Interviewer: The target is the flagellar protein FliT from Aeromonadaceae: MSFLAQLIELDARLFAELAKDDEFDQDYFEEQLIVRADLLKNVISDGNISASESSELITRSRRLKEAAEQLQQRLGEQLKQMNKGRRSVQAYQTVKRN

The starting binder is an antibody Fv: VH: QVQLQESGPGLVKPSETLSLTCTVSGFSSSRSKDHWVRQAPGKGLEWLGVISYDGTTGYNTPFTSRLTISVDTSKNQFSLKLSSVTAADTAVYYCARSYVRAFEHWGQGTLVTVSS VL: EIVLTQSPDFQSVTPKEKVTITCRASQSIRDRLHWYQQKPDQSPKLLIKHASVLESGIPSRFSGSGSGTDFTLTINSLEAEDAATYYCQQSSKSPSTFGQGTKLEIK

Computed backbone of the complex, before any changes:
Amino acid sequence: MSFLAQLIELDARLFAELAKDDEFDQDYFEEQLIVRADLLKNVISDGNISASESSELITRSRRLKEAAEQLQQRLGEQLKQMNKGRRSVQAYQTVKRN
Amino acid sequence: QVQLQESGPGLVKPSETLSLTCTVSGFSSSRSKDHWVRQAPGKGLEWLGVISYDGTTGYNTPFTSRLTISVDTSKNQFSLKLSSVTAADTAVYYCARSYVRAFEHWGQGTLVTVSS
Amino acid sequence: EIVLTQSPDFQSVTPKEKVTITCRASQSIRDRLHWYQQKPDQSPKLLIKHASVLESGIPSRFSGSGSGTDFTLTINSLEAEDAATYYCQQSSKSPSTFGQGTKLEIK
């Protein structure tokens, strides 16, 4: 299996992991991003990819980045809702003491 | 380049403590983990344990009562102490480093013989 | 503890032929399986990480495949220098464990 074929398979696993909402394994995802960086070095040093394959790789890398950023944004919104709830409880407790 | 080198006595008497040091040079990060692995003559590889940069350890079950792994970050070293050794502990001892759970880097190994 | 069982234990092979070594895990380890080559009197050398990712500097005749419990190391067009013992290793659960090894000899 070529290095490019291996990278395509790894990227498929990364997208599948990102599609898991509550079951997303962040440690696994971060670990696999480091593995991806090493595999990309092999793809580049092998030099056996066409211009169209290189363009596809660039496009897929952008899609992966965007998908990861969307998940990060969703997690951030969930944290904001948790913080709003916490502040509301603190304000309620302060008023009750008076 | 990351390089690892084991050092310590090659001969240890039964019932005494086997003590080895691994000197690590090169890149370290919060993901780097340092391991001890051994191989008895003519046998397979046996993972002994791991230490993280923050000093957190994990040991293989048969060794939990006899094995201590520690780190000295000021010297870029980590060490192994295996107490109450017997002839069954005769092996080549390797230090190794992982960044993504695989052992990407290995020392040359040092033979430790347990004999009277 | 996760037991890794390699097959075969030993194989004598002709140069330029394809060699397949298998590793079976006693429970799912996803893709957290790694392959090492060890020549006599040398340290193990990482060949394949995470089931299929070739380590930098390793010849492309080496490849890995599998996920879950069944994994394969393939050497396409065997070279004389590939005579060695091969080990799989899992890193999914502590303690990390190795397969028993597969010794390859060249005819």

Where do they meet?

Designer: On a mostly helical face of FliT, where Tyr28, Ile34 and Val35 lie among charged residues such as Arg13, Glu31 and Asp38. Numbering runs sequentially along each chain, without an antibody scheme. All structures are computed, and each outcome comes from comparing predicted interfaces rather than from measurement.

Interviewer: The first trial combines heavy-chain Arg31→Tyr and Ser32→Thr with light-chain Ile29→Val. What happens?

Designer: Only Arg31, in CDR-H1, has steady contacts: a salt bridge to target Asp27 and packing against Glu31 and Ile34. The combination is expected to hurt. No reliable pose emerges, so contacts cannot explain why. The starting design remains the reference, our best so far.

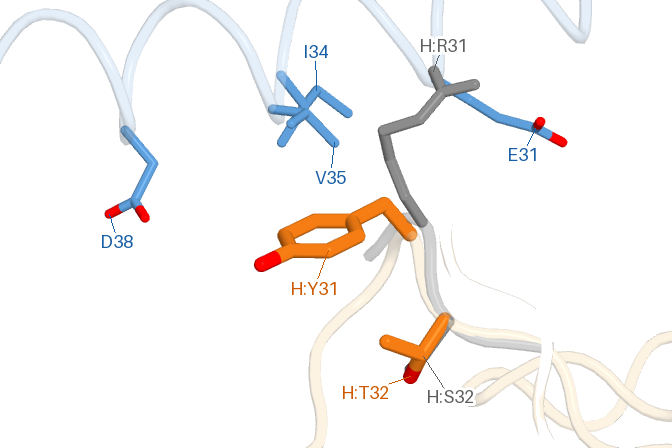
Heavy-chain Arg31→Tyr and Ser32→Thr near target Glu31, Ile34, Val35 and Asp38, with the old binder overlaid on the new pose, old side chains gray, new ones orange and target residues blue. In every panel, a dashed line is a polar contact in that particular model; some don't hold up in repeat predictions, and the text doesn't count them.

Interviewer: What about light-chain Ser52→Asp and Ser56→Asp?

Designer: In CDR-L2, Ser52 grazes target Gln6 and Arg13, and Ser56 grazes Asn42. The pair is expected to hurt, and the binder's placement becomes uncertain. Extra negative charge may suit this largely acidic face poorly.

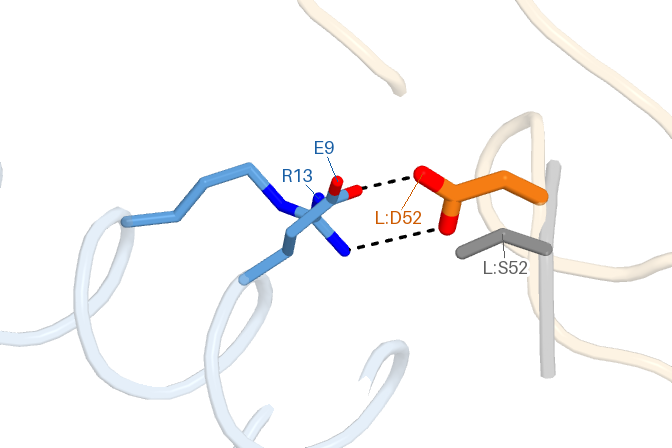
Light-chain Ser52→Asp beside target Glu9 and Arg13.

Interviewer: And heavy-chain Val100→Asn and Arg101→Asn with light-chain His50→Phe?

Designer: All three touch target Glu31. Val100 also meets Ile34 and Val35, Arg101 forms salt bridges with Asp27 and Glu31, and His50 touches Val35 and hydrogen-bonds to Gln32. Replacing them is expected to hurt. There is no dependable pose, perhaps because so many central contacts change together.

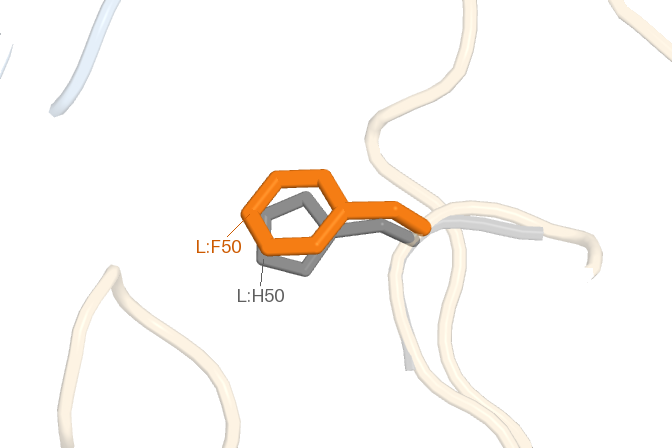
Light-chain His50→Phe, with the old binder overlaid on the new pose and no target residue near enough to draw.

Interviewer: Suppose heavy-chain Arg31→Phe accompanies light-chain Lys49→Gly and Leu54→Ser?

Designer: Arg31 pairs with target Asp27, and framework Lys49 with Asp38. Leu54 rests on target Phe3, its backbone hydrogen-bonding to Gln6 and Asn42. This set is expected to hurt. The pose is unresolved, though removing two salt bridges is a plausible cause.

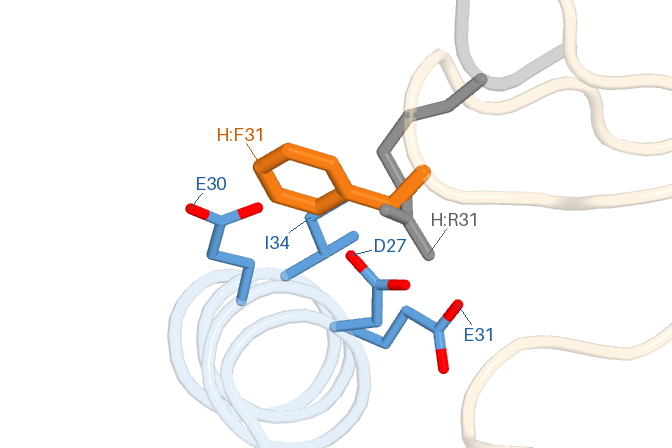
Heavy-chain Arg31→Phe near target Asp27, Glu30, Glu31 and Ile34.

Interviewer: What does heavy-chain Arg31→Asn do alone?

Designer: It replaces the arginine touching target Asp27, Glu31 and Ile34, and is expected to hurt. No trustworthy pose remains, suggesting that the starting interface depends on that long, positive side chain.

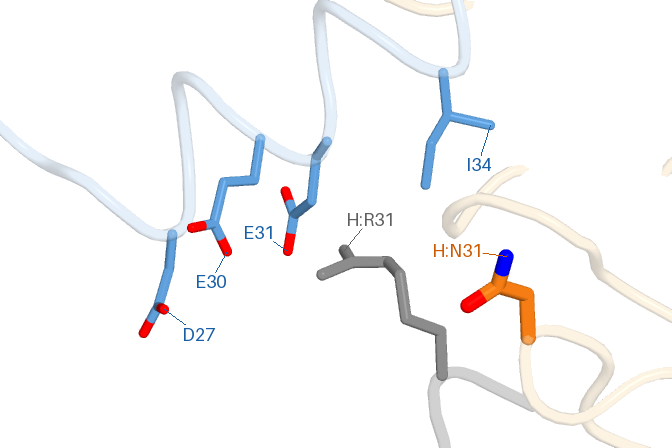
Heavy-chain Arg31→Asn near target Asp27, Glu30, Glu31 and Ile34.

Interviewer: And light-chain Leu54→Ser alone?

Designer: Leucine touches target Phe3, with backbone bonds to Gln6 and Asn42. The mutation is expected to help, and joins the reference. Serine keeps only the Gln6 backbone bond and adds a side-chain bond to the same residue. Elsewhere, light-chain His50 gains a backbone bond to target Arg13, while light-chain Arg32 loses its bridge to Asp27. A smaller residue may let the loop settle better.

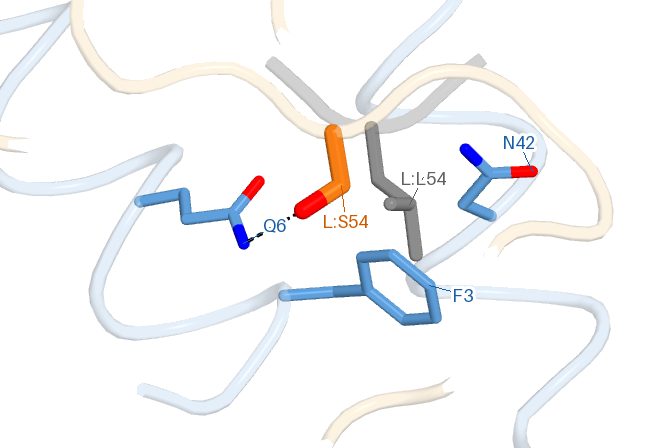
Light-chain Leu54→Ser with target Phe3, Gln6 and Asn42.

Interviewer: What about light-chain Ser54→Gly?

Designer: Serine holds target Gln6 through both backbone and side chain. Glycine is expected to make little difference, so serine stays. Only the backbone bond survives, which suggests that shedding leucine's bulk matters more than adding a hydroxyl.

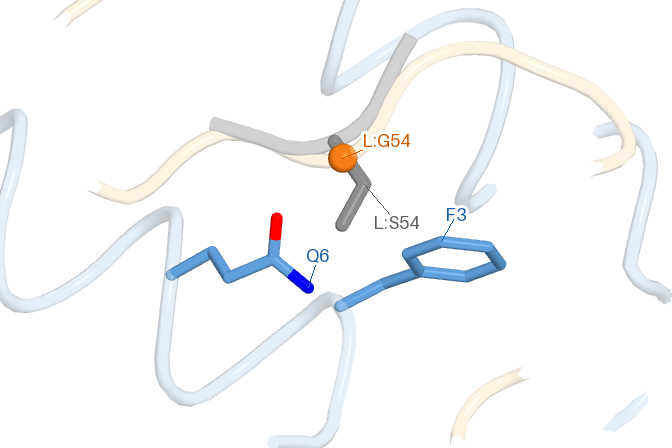
Light-chain Ser54→Gly with target Phe3 and Gln6.

Interviewer: How do light-chain Asp31→Gly and His50→Asn fare?

Designer: Asp31, in CDR-L1, forms a salt bridge with target Arg13 and a hydrogen bond with Tyr28, packing against both. His50 contacts target Arg13, Glu31, Gln32 and Val35. Together the mutations are expected to hurt. The new residues make only backbone bonds, to Tyr28 and Arg13 respectively. Neighbors gain contacts, but apparently not enough to replace those side chains.

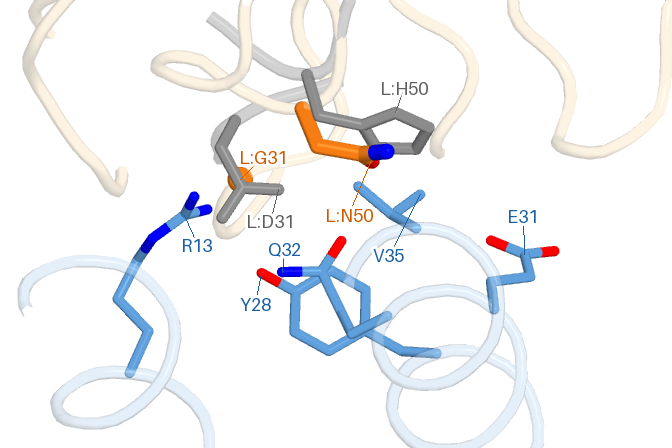
Light-chain Asp31→Gly and His50→Asn among target Arg13, Tyr28, Glu31, Gln32 and Val35.

Interviewer: Take heavy-chain Val100→Gly, Arg101→Tyr and Glu104→Asp, all in CDR-H3.

Designer: Val100 lies against target Glu31, Ile34 and Val35, Arg101 pairs with Glu31, and Glu104 has no steady contact. This trial is expected to hurt. Glycine merely brushes Glu31, tyrosine touches it without a salt bridge, and aspartate stays unengaged. Heavy-chain Tyr99 picks up target Ile34, but the lost packing and charge pairing probably outweigh that.

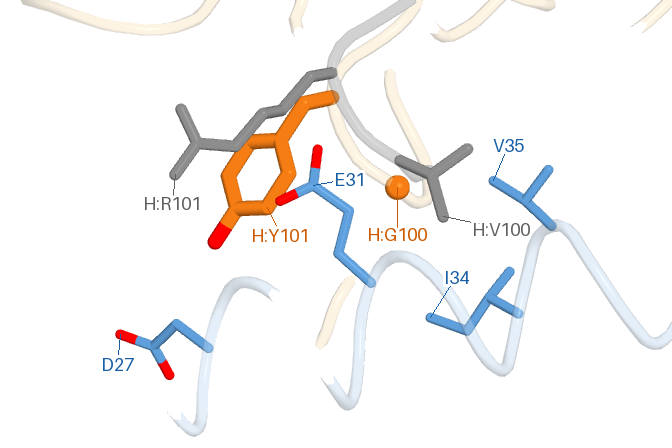
Heavy-chain Val100→Gly and Arg101→Tyr with target Asp27, Glu31, Ile34 and Val35.

Interviewer: What of light-chain Asp31→Trp and Ser52→Lys?

Designer: Asp31 bonds to target Arg13 and Tyr28, and in this reference Ser52 hydrogen-bonds to Arg13. The swap is expected to hurt. Tryptophan still leans on Arg13 and Tyr28, and lysine forms a salt bridge with target Glu9. Losing the polar bonds around Arg13 may be the cost, though neither mutation is isolated.

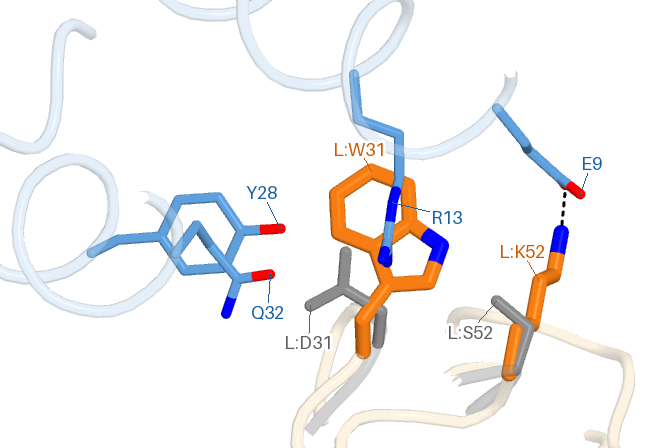
Light-chain Asp31→Trp and Ser52→Lys with target Glu9, Arg13, Tyr28 and Gln32.

Interviewer: And light-chain Arg30→His with Lys49→Gly?

Designer: Arg30 bridges to target Glu17 and Asp25 and lies on Tyr28, near the like-charged Lys20. Lys49 pairs with target Asp38. These mutations are expected to hurt badly. No convincing pose forms, possibly because charge anchors disappear on both sides of the site.

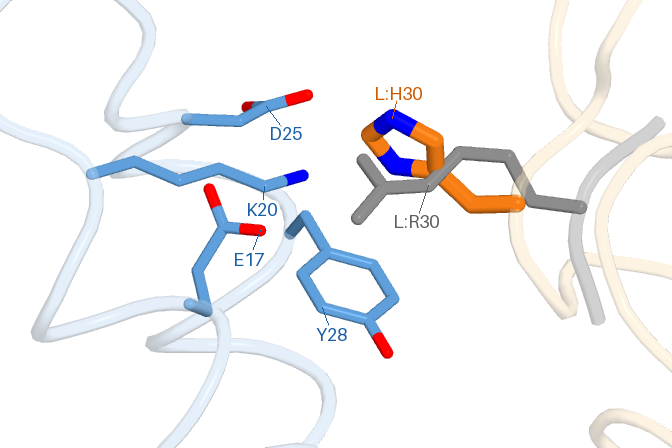
Light-chain Arg30→His near target Glu17, Lys20, Asp25 and Tyr28.

Interviewer: What does light-chain Ser52→Phe do?

Designer: Serine offers a hydrogen bond to target Arg13. Phenylalanine is expected to help, and is carried forward. Its ring lies across target Gln6, Glu9, Leu10 and Arg13. Covering that stretch of helix seems to outweigh contacts lost elsewhere, including the backbone bond from light-chain His50 to Arg13. Even charged side chains have nonpolar stems for a ring to rest on.

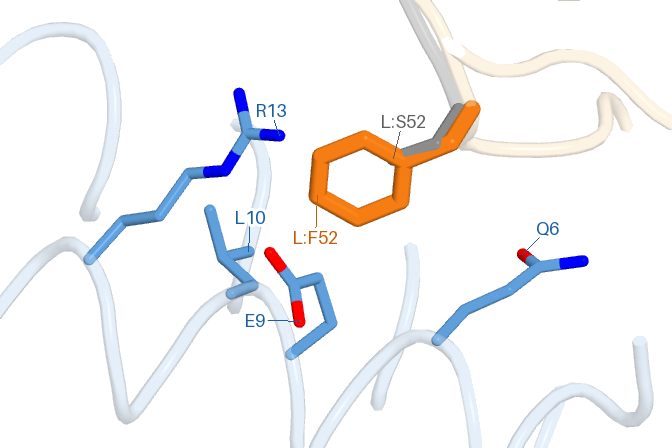
Light-chain Ser52→Phe with target Gln6, Glu9, Leu10 and Arg13.

Interviewer: How about light-chain Arg30→Lys and Val53→Asn?

Designer: Arg30 still reaches target Glu17, Asp25 and Tyr28, while Val53 sits against Val35 and Leu39. The pair is expected to hurt. Lysine loses Glu17 and asparagine loses Leu39. A polar amide may fit that hydrophobic patch poorly, but this trial cannot separate the two effects.

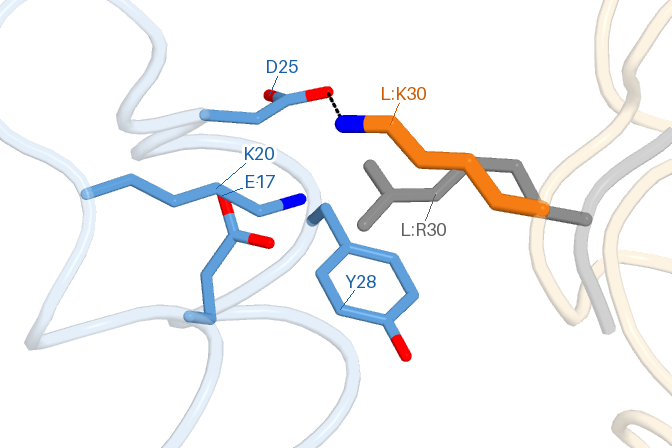
Light-chain Arg30→Lys near target Glu17, Lys20, Asp25 and Tyr28.

Interviewer: And light-chain Glu55→Asp?

Designer: Glutamate only skims target Asn42. Shortening it is expected to be roughly neutral, and the reference stands. Aspartate skims the same residue with the same charge, so the target probably sees little change.

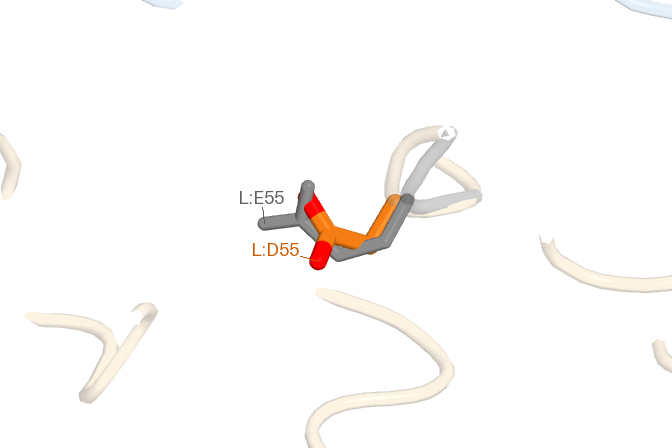
Light-chain Glu55→Asp, with no target residue near enough to draw.

Interviewer: What if light-chain Arg30→Lys comes with Arg32→Tyr?

Designer: Arg30 pairs with target Glu17 and Asp25, and Arg32 with Glu31. This combination is expected to help, so both enter the reference. Lysine keeps Asp25 and Tyr28 but loses Glu17, while tyrosine packs against Tyr28 and hydrogen-bonds to Glu31. Heavy-chain Tyr99 and Val100 gain packing, and light-chain Lys49 loses its bridge to target Asp38. Fuller coverage of Tyr28 may explain the gain, though neither mutation appears alone.

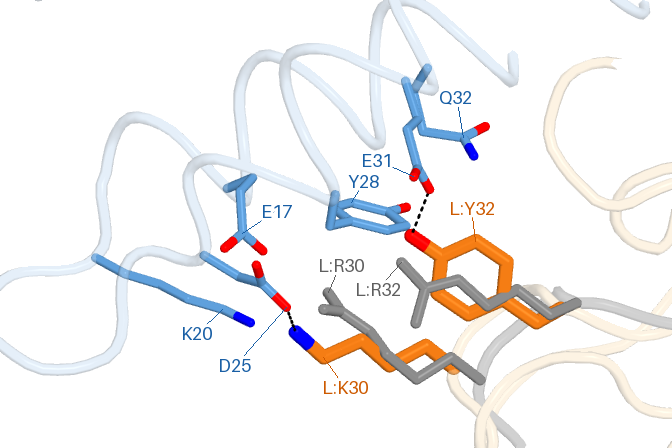
Light-chain Arg30→Lys and Arg32→Tyr among target Glu17, Lys20, Asp25, Tyr28, Glu31 and Gln32.

Interviewer: What happens with light-chain His50→Leu?

Designer: Histidine hydrogen-bonds to target Gln32 and touches Val35. Leucine is expected to hurt. It preserves the Val35 contact but cannot make the bond, suggesting that packing alone is insufficient here.

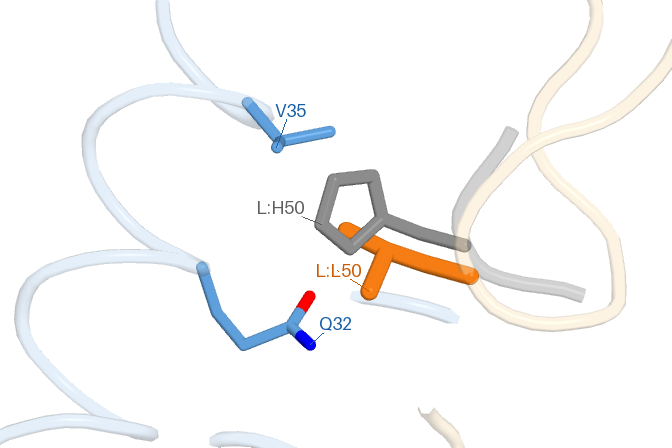
Light-chain His50→Leu beside target Gln32 and Val35.

Interviewer: And heavy-chain Arg31→Asn and Tyr99→His with light-chain Tyr32→Ile?

Designer: Both heavy-chain residues now rest on target Ile34, and light-chain Tyr32 contacts Tyr28 and Glu31. The set is expected to help, and becomes the reference. Asparagine hardly reaches Ile34, histidine hydrogen-bonds to target Asp38, and isoleucine keeps only Tyr28. Light-chain Lys30 also gains a bridge to target Glu17. The new polar contacts may be responsible, but no single mutation earns the credit. Heavy-chain Arg31 has already lost its Asp27 bridge, which may be why asparagine is now tolerated.

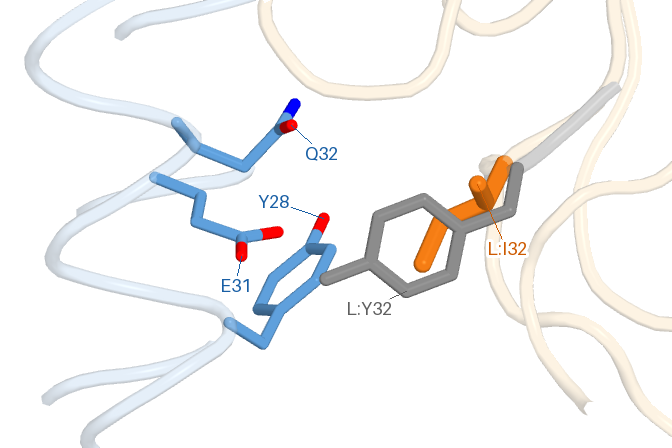
Light-chain Tyr32→Ile with target Tyr28, Glu31 and Gln32.

Interviewer: Which design is best overall?

Designer: That one, with a predicted interface far better than the start's. It carries heavy-chain Arg31→Asn and Tyr99→His, plus light-chain Arg30→Lys, Arg32→Ile, Ser52→Phe and Leu54→Ser.

Its sequence is: VH: QVQLQESGPGLVKPSETLSLTCTVSGFSSSNSKDHWVRQAPGKGLEWLGVISYDGTTGYNTPFTSRLTISVDTSKNQFSLKLSSVTAADTAVYYCARSHVRAFEHWGQGTLVTVSS VL: EIVLTQSPDFQSVTPKEKVTITCRASQSIKDILHWYQQKPDQSPKLLIKHAFVSESGIPSRFSGSGSGTDFTLTINSLEAEDAATYYCQQSSKSPSTFGQGTKLEIK

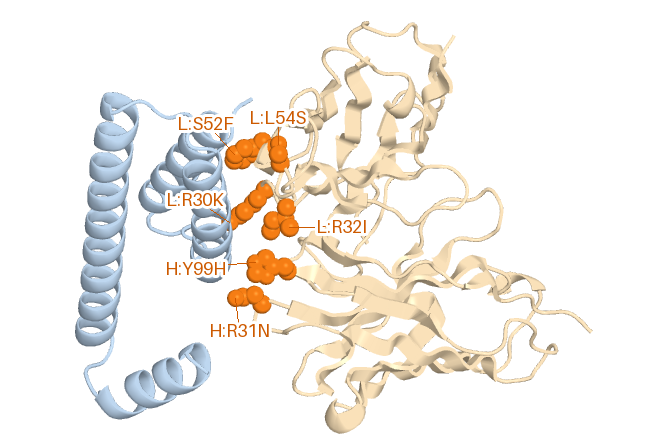
The whole final complex, with the target pale blue, the binder pale orange and side chains that differ from the start as orange spheres.

Interviewer: So what does this target want from a binder?

Designer: The clearest preferences are in the light-chain CDR-L2. The predictions favor phenylalanine at 52 over the target helix from Gln6 to Arg13, a small residue at 54 beside Gln6, and histidine at 50 bonding to Gln32.

Combined mutations give less direct evidence. They point to a positive light-chain residue 30 for target Glu17 and Asp25, aspartate at light-chain 31 for Arg13, and nonpolar surface at light-chain 32 and 53 for Tyr28 and Leu39. At heavy-chain 99, 100 and 101, they suggest a hydrogen-bond partner for target Asp38, a hydrophobic residue over Ile34 and Val35, and arginine for Glu31.

The predictions disfavor trading contact-making side chains at light-chain 31 or heavy-chain 100 for glycine, adding acids at light-chain 52 and 56 together, and stripping several salt bridges at once.